# Changes to an antibody Fv against a DUF6894 protein

The site on this DUF6894 domain-containing protein from Bradyrhizobium erythrophlei posed a problem of mixed chemistry. Along a helix and the neighbouring loops and strands, hydrophobic side chains lay close to charged ones. An antibody Fv had to cover the greasy surface while compensating any polar groups that it shut off from water.

Target sequence: MQKFFFDMKDGVPLRDSVGLEFKTNADAIAHCKVLAQHFRDESLRDDQDLEISVVNALGREIHRQFVHRE

Starting Fv: VH: EVKLVESGGGLVQPGGSLKLSCAASGISISTYGMSWVRQTPEKRLEWVAYINYNGKRIYYPDTVKGRFTISRDNAKNSLYLQMSSLRSEDTAMYYCARLLNGGVIYPGMDVWGAGTTVTVSS VL: DIQMTQSPSSLSASLGGKVTITCKASQDINNFLAWYQHKPGKGPRLLIQYGSNLMPDIPSRFTGSGSGRDYSFSISNLEPEDIAIYYCLQWRRSPTFGGGTQLEIK

Structure prediction before any mutation:
């Protein structure tokens, strides 16, 4: 299991201080897509420029995606 | 280290108004979404307001929409709830809460105050 | 709104035992669910986020599981400090809590 962080950007960087554990980079990236879909559907957090970055335990960004641009 | 302290609760008549405050210390709240949550006398928890980090996105459930107004003052590190047209069903312990991760990714509320009591009674 | 049906409303168990609390959502919430502990005189304490992700400093005897509409929360090796009301919260849509479960330890 490895820890991954899901940083957000909404004009300003919003760091994930907690993280989630996954076995592989691919699992963490799949979770990022689940989060993006959640925020597209969830009415309380309809930020048009919202972006999610997947960061590994070494601080390396392994994936980045916009929530509302696909 | 992050501490939230609610104030402004009290006894008020139906139809009355009350303003709750929440003071944060130990960290700036300027990058966090914030919520008010209440616990009724029946021990039910109910979300009553949300405001994002810069105040541009605000949401209420239908039970309080039009009667409650959430606001924030990031320079004072503070959150507010203006309540008006109060009803007996608004009687509750009111908590302010900080959302995780800038208020977006894990909207579990990780830091809560100890609450302030609002009683709406004749 | 998504209704959360939490069961049981109360339960009693022995020290060192195990209890399980369930929440059922009125629609699929895809693990967008948190578990809280609430003791009188204090604010609620977040134990588990995203269905099964344990918060820092929460003992591993607290566990969460489930998918879709059906979620479970368990406490093993019960201790006296576990006496509290436990709540689920869905955050797939506008947040709603389960009705709560009062835990007693005899």

All structures and outcomes described here were computed predictions, untested by experiment. Numbering runs sequentially along each chain, rather than by an antibody convention, and binder residues are marked heavy or light.

1. The first mutant carried heavy Pro107Ser in CDR-H3, where the proline had no lasting contact with the target. Predicted affinity was higher than for the starting Fv, and the mutant became the incumbent. The serine made no lasting contact either. Elsewhere, heavy Tyr53 gained a hydrogen bond to target Asp10 and light Met55 settled against target Val18, while heavy Ile105 left target Phe6 and light Phe32 left target Leu35. Releasing the proline's backbone constraint may have let the loop seat differently.

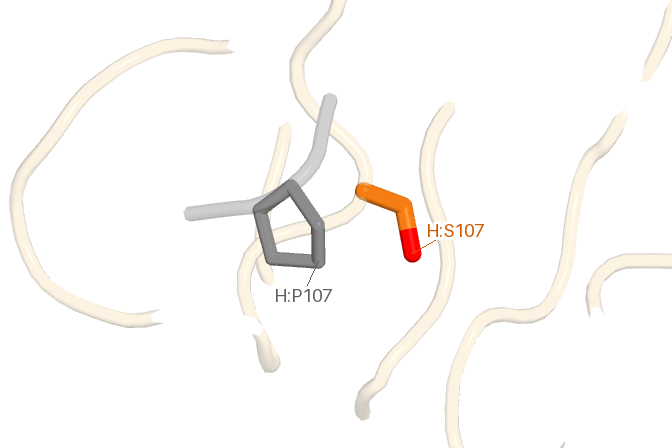
Heavy Pro107Ser is shown with the old binder laid onto the new pose, the old side chain gray and the new one orange; target residues, blue in close-ups, are too distant to appear. These views use one predicted model apiece and draw its polar contacts as dashes; only those that persist from model to model count as bonds in the text.

2. Light Asn53Lys changed a CDR-L2 residue that rested against target Leu20. It was predicted to strengthen binding and was carried forward. The lysine kept that contact, reached target Phe22 and hydrogen-bonded to the backbone of target Glu21. Its length probably suited this strand, offering methylenes to the hydrophobic side chains and an amine to the backbone.

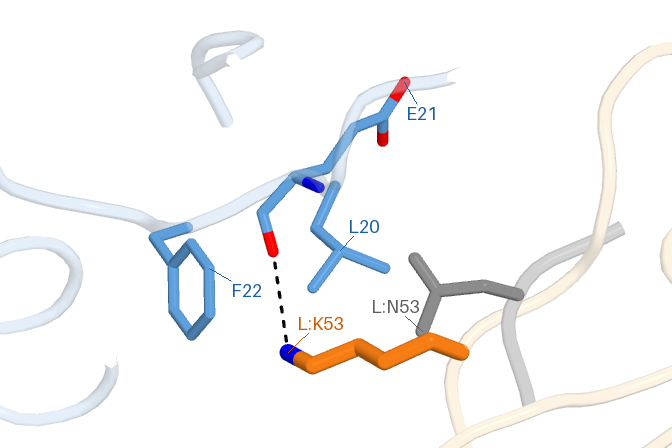
Light Asn53Lys is shown with target Leu20, Glu21 and Phe22.

3. Also in CDR-L2, light Met55Val replaced the methionine lying against target Val18. Predicted affinity fell, and the incumbent stayed. The new valine only grazed target Val18, and light Pro56 lost its contact there too. A short, branched side chain apparently lacked the reach. Heavy Asp110 gained contact with target Val18 and, along with heavy Arg98, hydrogen-bonded to target Ser17, but this did not make up the difference.

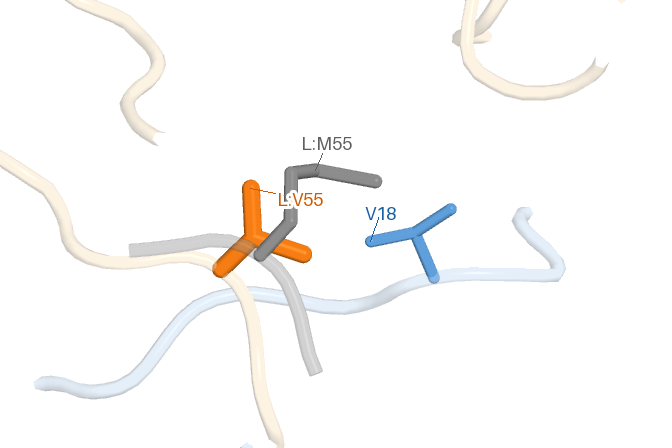
Light Met55Val is shown beside target Val18.

4. Heavy Ile105His altered a CDR-H3 residue that lay against Phe39 and Glu42 of the target helix. The change was predicted to weaken binding greatly and was dropped. The mutant could not be placed reliably on the target, so its contacts were unknown. A flat, polar imidazole may have been a poor substitute for an aliphatic side chain next to target Phe39.

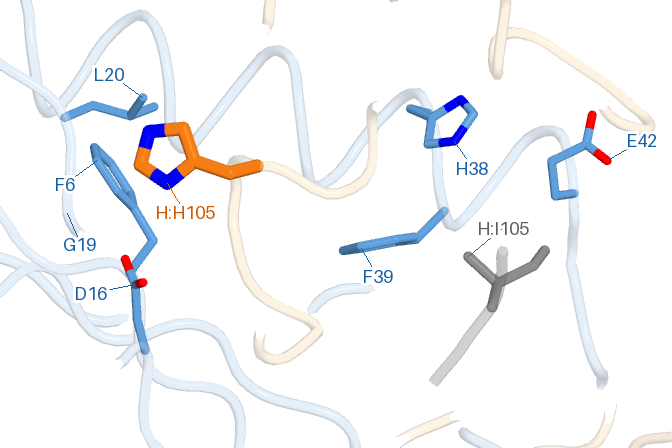
Heavy Ile105His is laid onto the earlier design's pose, among target residues including Phe6, His38, Phe39 and Glu42.

5. This mutant combined heavy Thr31Arg in CDR-H1 with heavy Leu99Gly in CDR-H3. The threonine had touched target Leu14, and the leucine had no consistent target partner. Predicted affinity rose, and both changes entered the incumbent. The arginine lay along target Val12 and Leu14 and hydrogen-bonded to the backbone of target Pro13. The glycine made no regular contact, and light Trp91 lost its packing against target His38. The arginine's wider coverage offered one explanation and a more flexible CDR-H3 another, but neither change was tested alone.

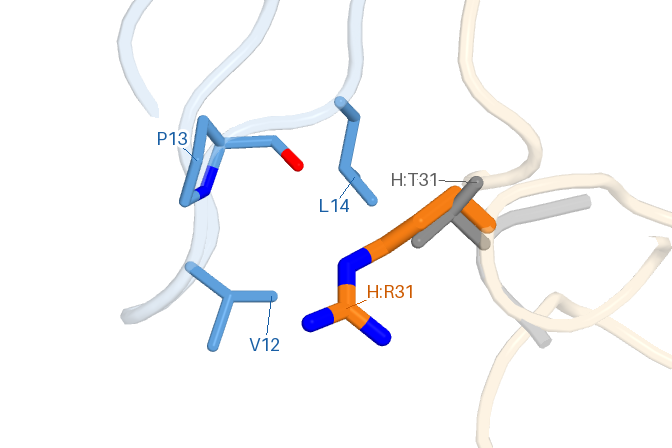
Heavy Thr31Arg is shown with target Val12, Pro13 and Leu14.

6. Heavy Asp110Thr changed a residue near the base of CDR-H3 that only brushed target Val18. With lower predicted affinity, the mutant was set aside. The threonine had no stable target contact. Target Glu42 lost its hydrogen bond with heavy Tyr106 and its salt bridge with light Arg93, and target His38 lost its hydrogen bond with light Arg92, although heavy Tyr59 and light Trp91 regained packing. The aspartate may have helped position the loops facing the helix.

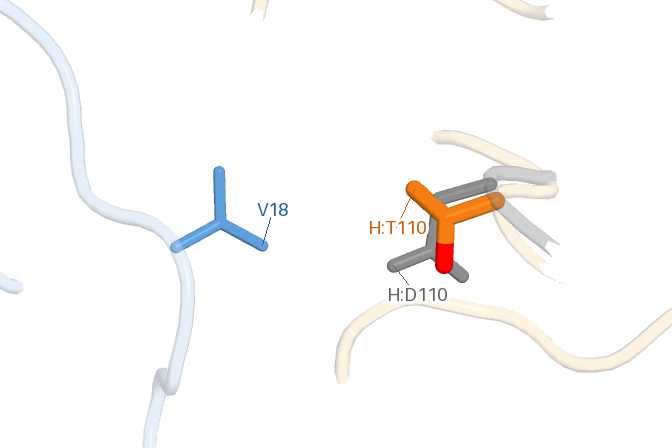
Heavy Asp110Thr is shown near target Val18.

7. Heavy Tyr53Phe removed a hydroxyl in CDR-H2. The tyrosine had covered target Asp10, Val12 and Leu14, hydrogen-bonding to the aspartate's side chain and backbone. Predicted affinity was essentially unchanged, so the incumbent kept its tyrosine. Phenylalanine preserved the packing without the hydrogen bonds, and heavy Arg57 gained a salt bridge to target Asp10. Either the ring supplied most of the benefit or the new bridge offset the loss.

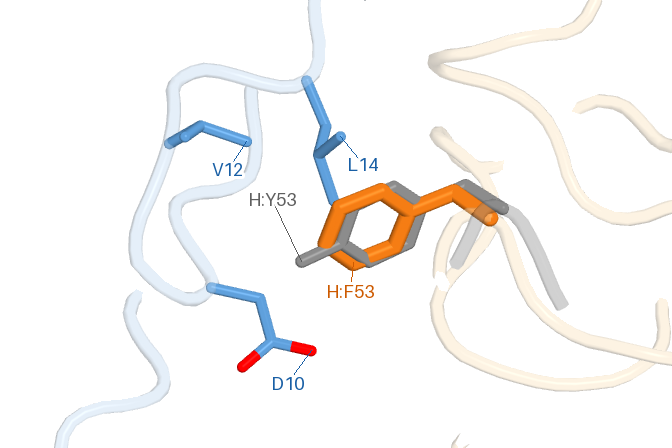
Heavy Tyr53Phe is shown with target Asp10, Val12 and Leu14.

8. Heavy Tyr32Ser in CDR-H1 came with heavy Arg57Asn in CDR-H2. The tyrosine had skimmed target Ser17, while the arginine had lain against target Leu44 and Asp47 and formed salt bridges with target Asp46 and Asp47. Together they left predicted affinity about level, and neither was kept. The serine had no persistent contact, the asparagine met target Arg45, and heavy Tyr59 recovered packing and a backbone hydrogen bond at target Leu44. Those salt bridges were perhaps worth little, or their loss was compensated.

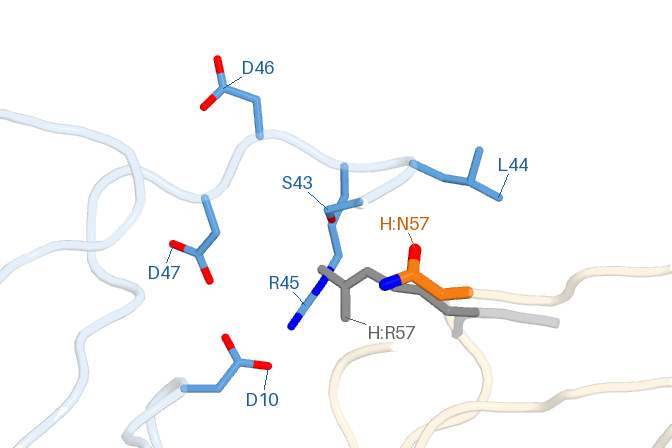
Heavy Arg57Asn is shown with target Asp10 and the stretch from Ser43 to Asp47.

9. Heavy Tyr53Arg replaced the CDR-H2 ring covering target Asp10, Val12 and Leu14 with a flexible, charged side chain. It was predicted to weaken binding, and the incumbent stood. The arginine hydrogen-bonded to the backbones of target Asp10 and Val12 but packed only against target Leu14, and heavy Arg31 lost contact with target Val12. Given that phenylalanine was tolerated, ring packing seemed more valuable here than hydrogen bonding.

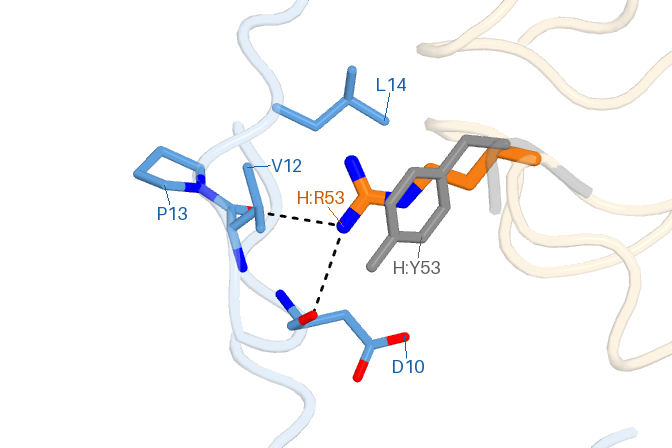
Heavy Tyr53Arg is shown with target Asp10, Val12, Pro13 and Leu14.

10. Light Arg92Leu changed a CDR-L3 residue that hydrogen-bonded to target His38, leaned on target Asp41 and formed salt bridges with target Asp41 and Glu42. Predicted affinity was far lower, and the change was discarded. No dependable model of the complex emerged. Leucine could offer neither charge nor side-chain hydrogen bonds, which probably left the acidic end of the helix poorly matched.

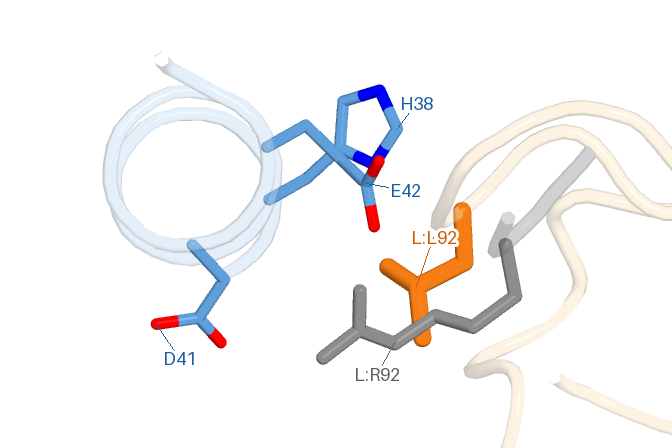
Light Arg92Leu is shown with target His38, Asp41 and Glu42.

11. Heavy Tyr32Phe in CDR-H1 was paired with heavy Gly102Arg in CDR-H3. Both old residues had made only glancing contacts, the tyrosine with target Ser17 and the glycine with target Leu14 and Arg15. The pair was predicted to weaken binding sharply and was not retained. The phenylalanine had no regular partner, while the arginine lay against target Leu14 and Arg15 and hydrogen-bonded to the latter's backbone. These added contacts did not explain the result. Lost glycine flexibility or repulsion from target Arg15 was plausible, but the changes were not separated.

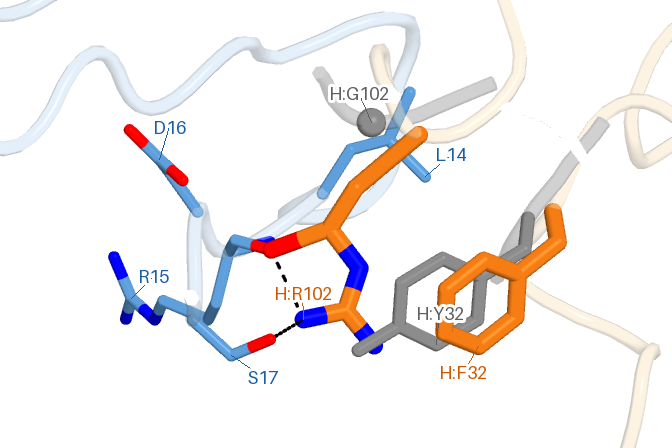
Heavy Gly102Arg and heavy Tyr32Phe are shown with target Leu14, Arg15, Asp16 and Ser17.

12. Light Arg92Thr put a small polar residue in place of the CDR-L3 arginine that engaged target His38, Asp41 and Glu42. Predicted affinity dropped steeply, leaving the incumbent in place. The binding geometry was too uncertain to read. Since threonine and leucine both fared badly, the position seemed to need arginine's reach, its charge or both.

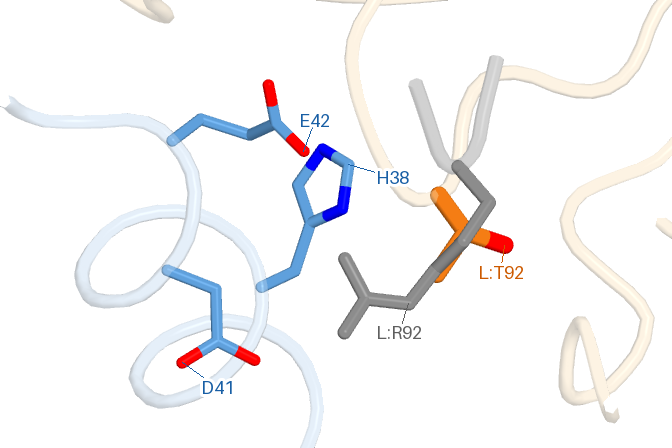
Light Arg92Thr is shown with target His38, Asp41 and Glu42.

13. Heavy Tyr59Phe altered a CDR-H2 residue with no sustained target contact in the incumbent. Predicted affinity scarcely moved, and the tyrosine stayed. The phenylalanine just brushed target Glu42. Presumably the hydroxyl had been contributing little in this pose.

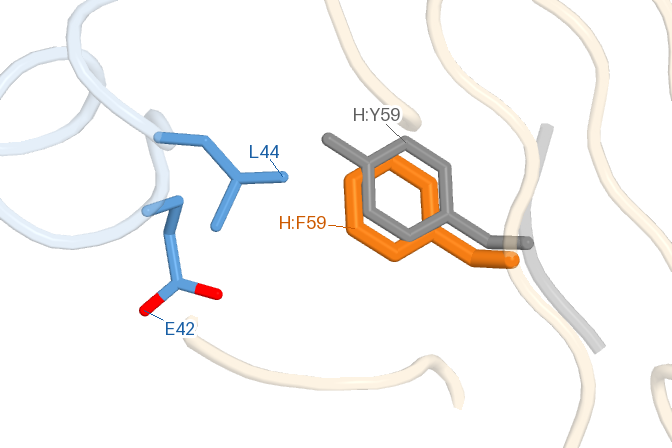
Heavy Tyr59Phe is shown with target Glu42 and Leu44.

14. Light Phe32Leu replaced a CDR-L1 ring that spanned Val34, Leu35 and His38 on the target helix. The mutant had lower predicted affinity and was passed over. Leucine reached only target His38, which gained a backbone hydrogen bond with light Trp91 but lost its bond to light Arg92. The smaller side chain probably covered too little of the helix.

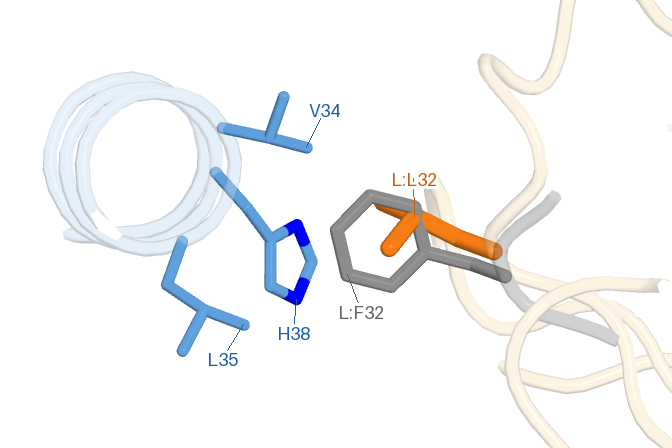
Light Phe32Leu is shown with target Val34, Leu35 and His38.

15. Light Phe32Tyr added a hydroxyl to the same ring over target Val34, Leu35 and His38. Binding was predicted to be much weaker, and the incumbent remained. The tyrosine hydrogen-bonded to the backbone of target Val34 but packed only against target His38. Light Arg92 lost its bond to that histidine, and light Met55 left target Val18. Accommodating the hydroxyl may have displaced the ring and its neighbours, so aromatic character alone seemed insufficient.

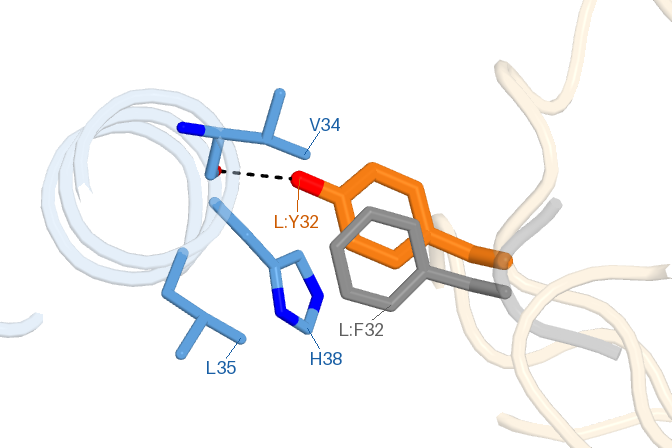
Light Phe32Tyr is shown with target Val34, Leu35 and His38.

The best design was mutant 5, carrying heavy Thr31Arg, Leu99Gly and Pro107Ser together with light Asn53Lys. Its predicted affinity was far higher than that of the starting Fv, and its interface was modelled with confidence.

Final Fv: VH: EVKLVESGGGLVQPGGSLKLSCAASGISISRYGMSWVRQTPEKRLEWVAYINYNGKRIYYPDTVKGRFTISRDNAKNSLYLQMSSLRSEDTAMYYCARGLNGGVIYSGMDVWGAGTTVTVSS VL: DIQMTQSPSSLSASLGGKVTITCKASQDINNFLAWYQHKPGKGPRLLIQYGSKLMPDIPSRFTGSGSGRDYSFSISNLEPEDIAIYYCLQWRRSPTFGGGTQLEIK

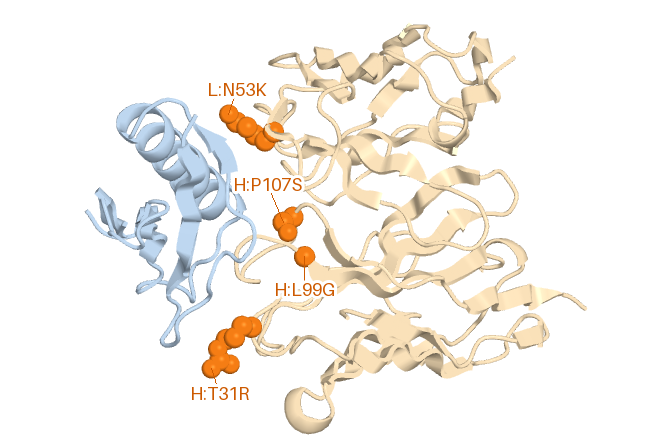
The whole final complex is shown with the target pale blue, the binder pale orange and the side chains that differ from the start as orange spheres.

Along the target helix, the predictions favored nonpolar packing from light Phe32 and heavy Ile105, with a long, positive side chain at light 92 facing target Asp41 and Glu42. Light Arg93 and heavy Tyr106 also engaged that glutamate. From target Val18 to Phe22, they favored side chains with reach, namely light Met55 and Lys53. The target loop from Asp10 to Leu14 suited an aromatic ring at heavy 53, with or without a hydroxyl. Heavy Arg31 also covered that loop, though its predicted benefit was seen only together with heavy Gly99.

The predictions argued against neutral replacements for light Arg92, histidine at heavy 105, arginine at heavy 53, valine at light 55, leucine or tyrosine at light 32, and the pairing of heavy Phe32 with heavy Arg102. Heavy 57 and 59 appeared more tolerant. A lack of close contact did not make a position free to vary, since serine was favored over proline at heavy 107 and aspartate over threonine at heavy 110, probably through their effects on the shape of CDR-H3.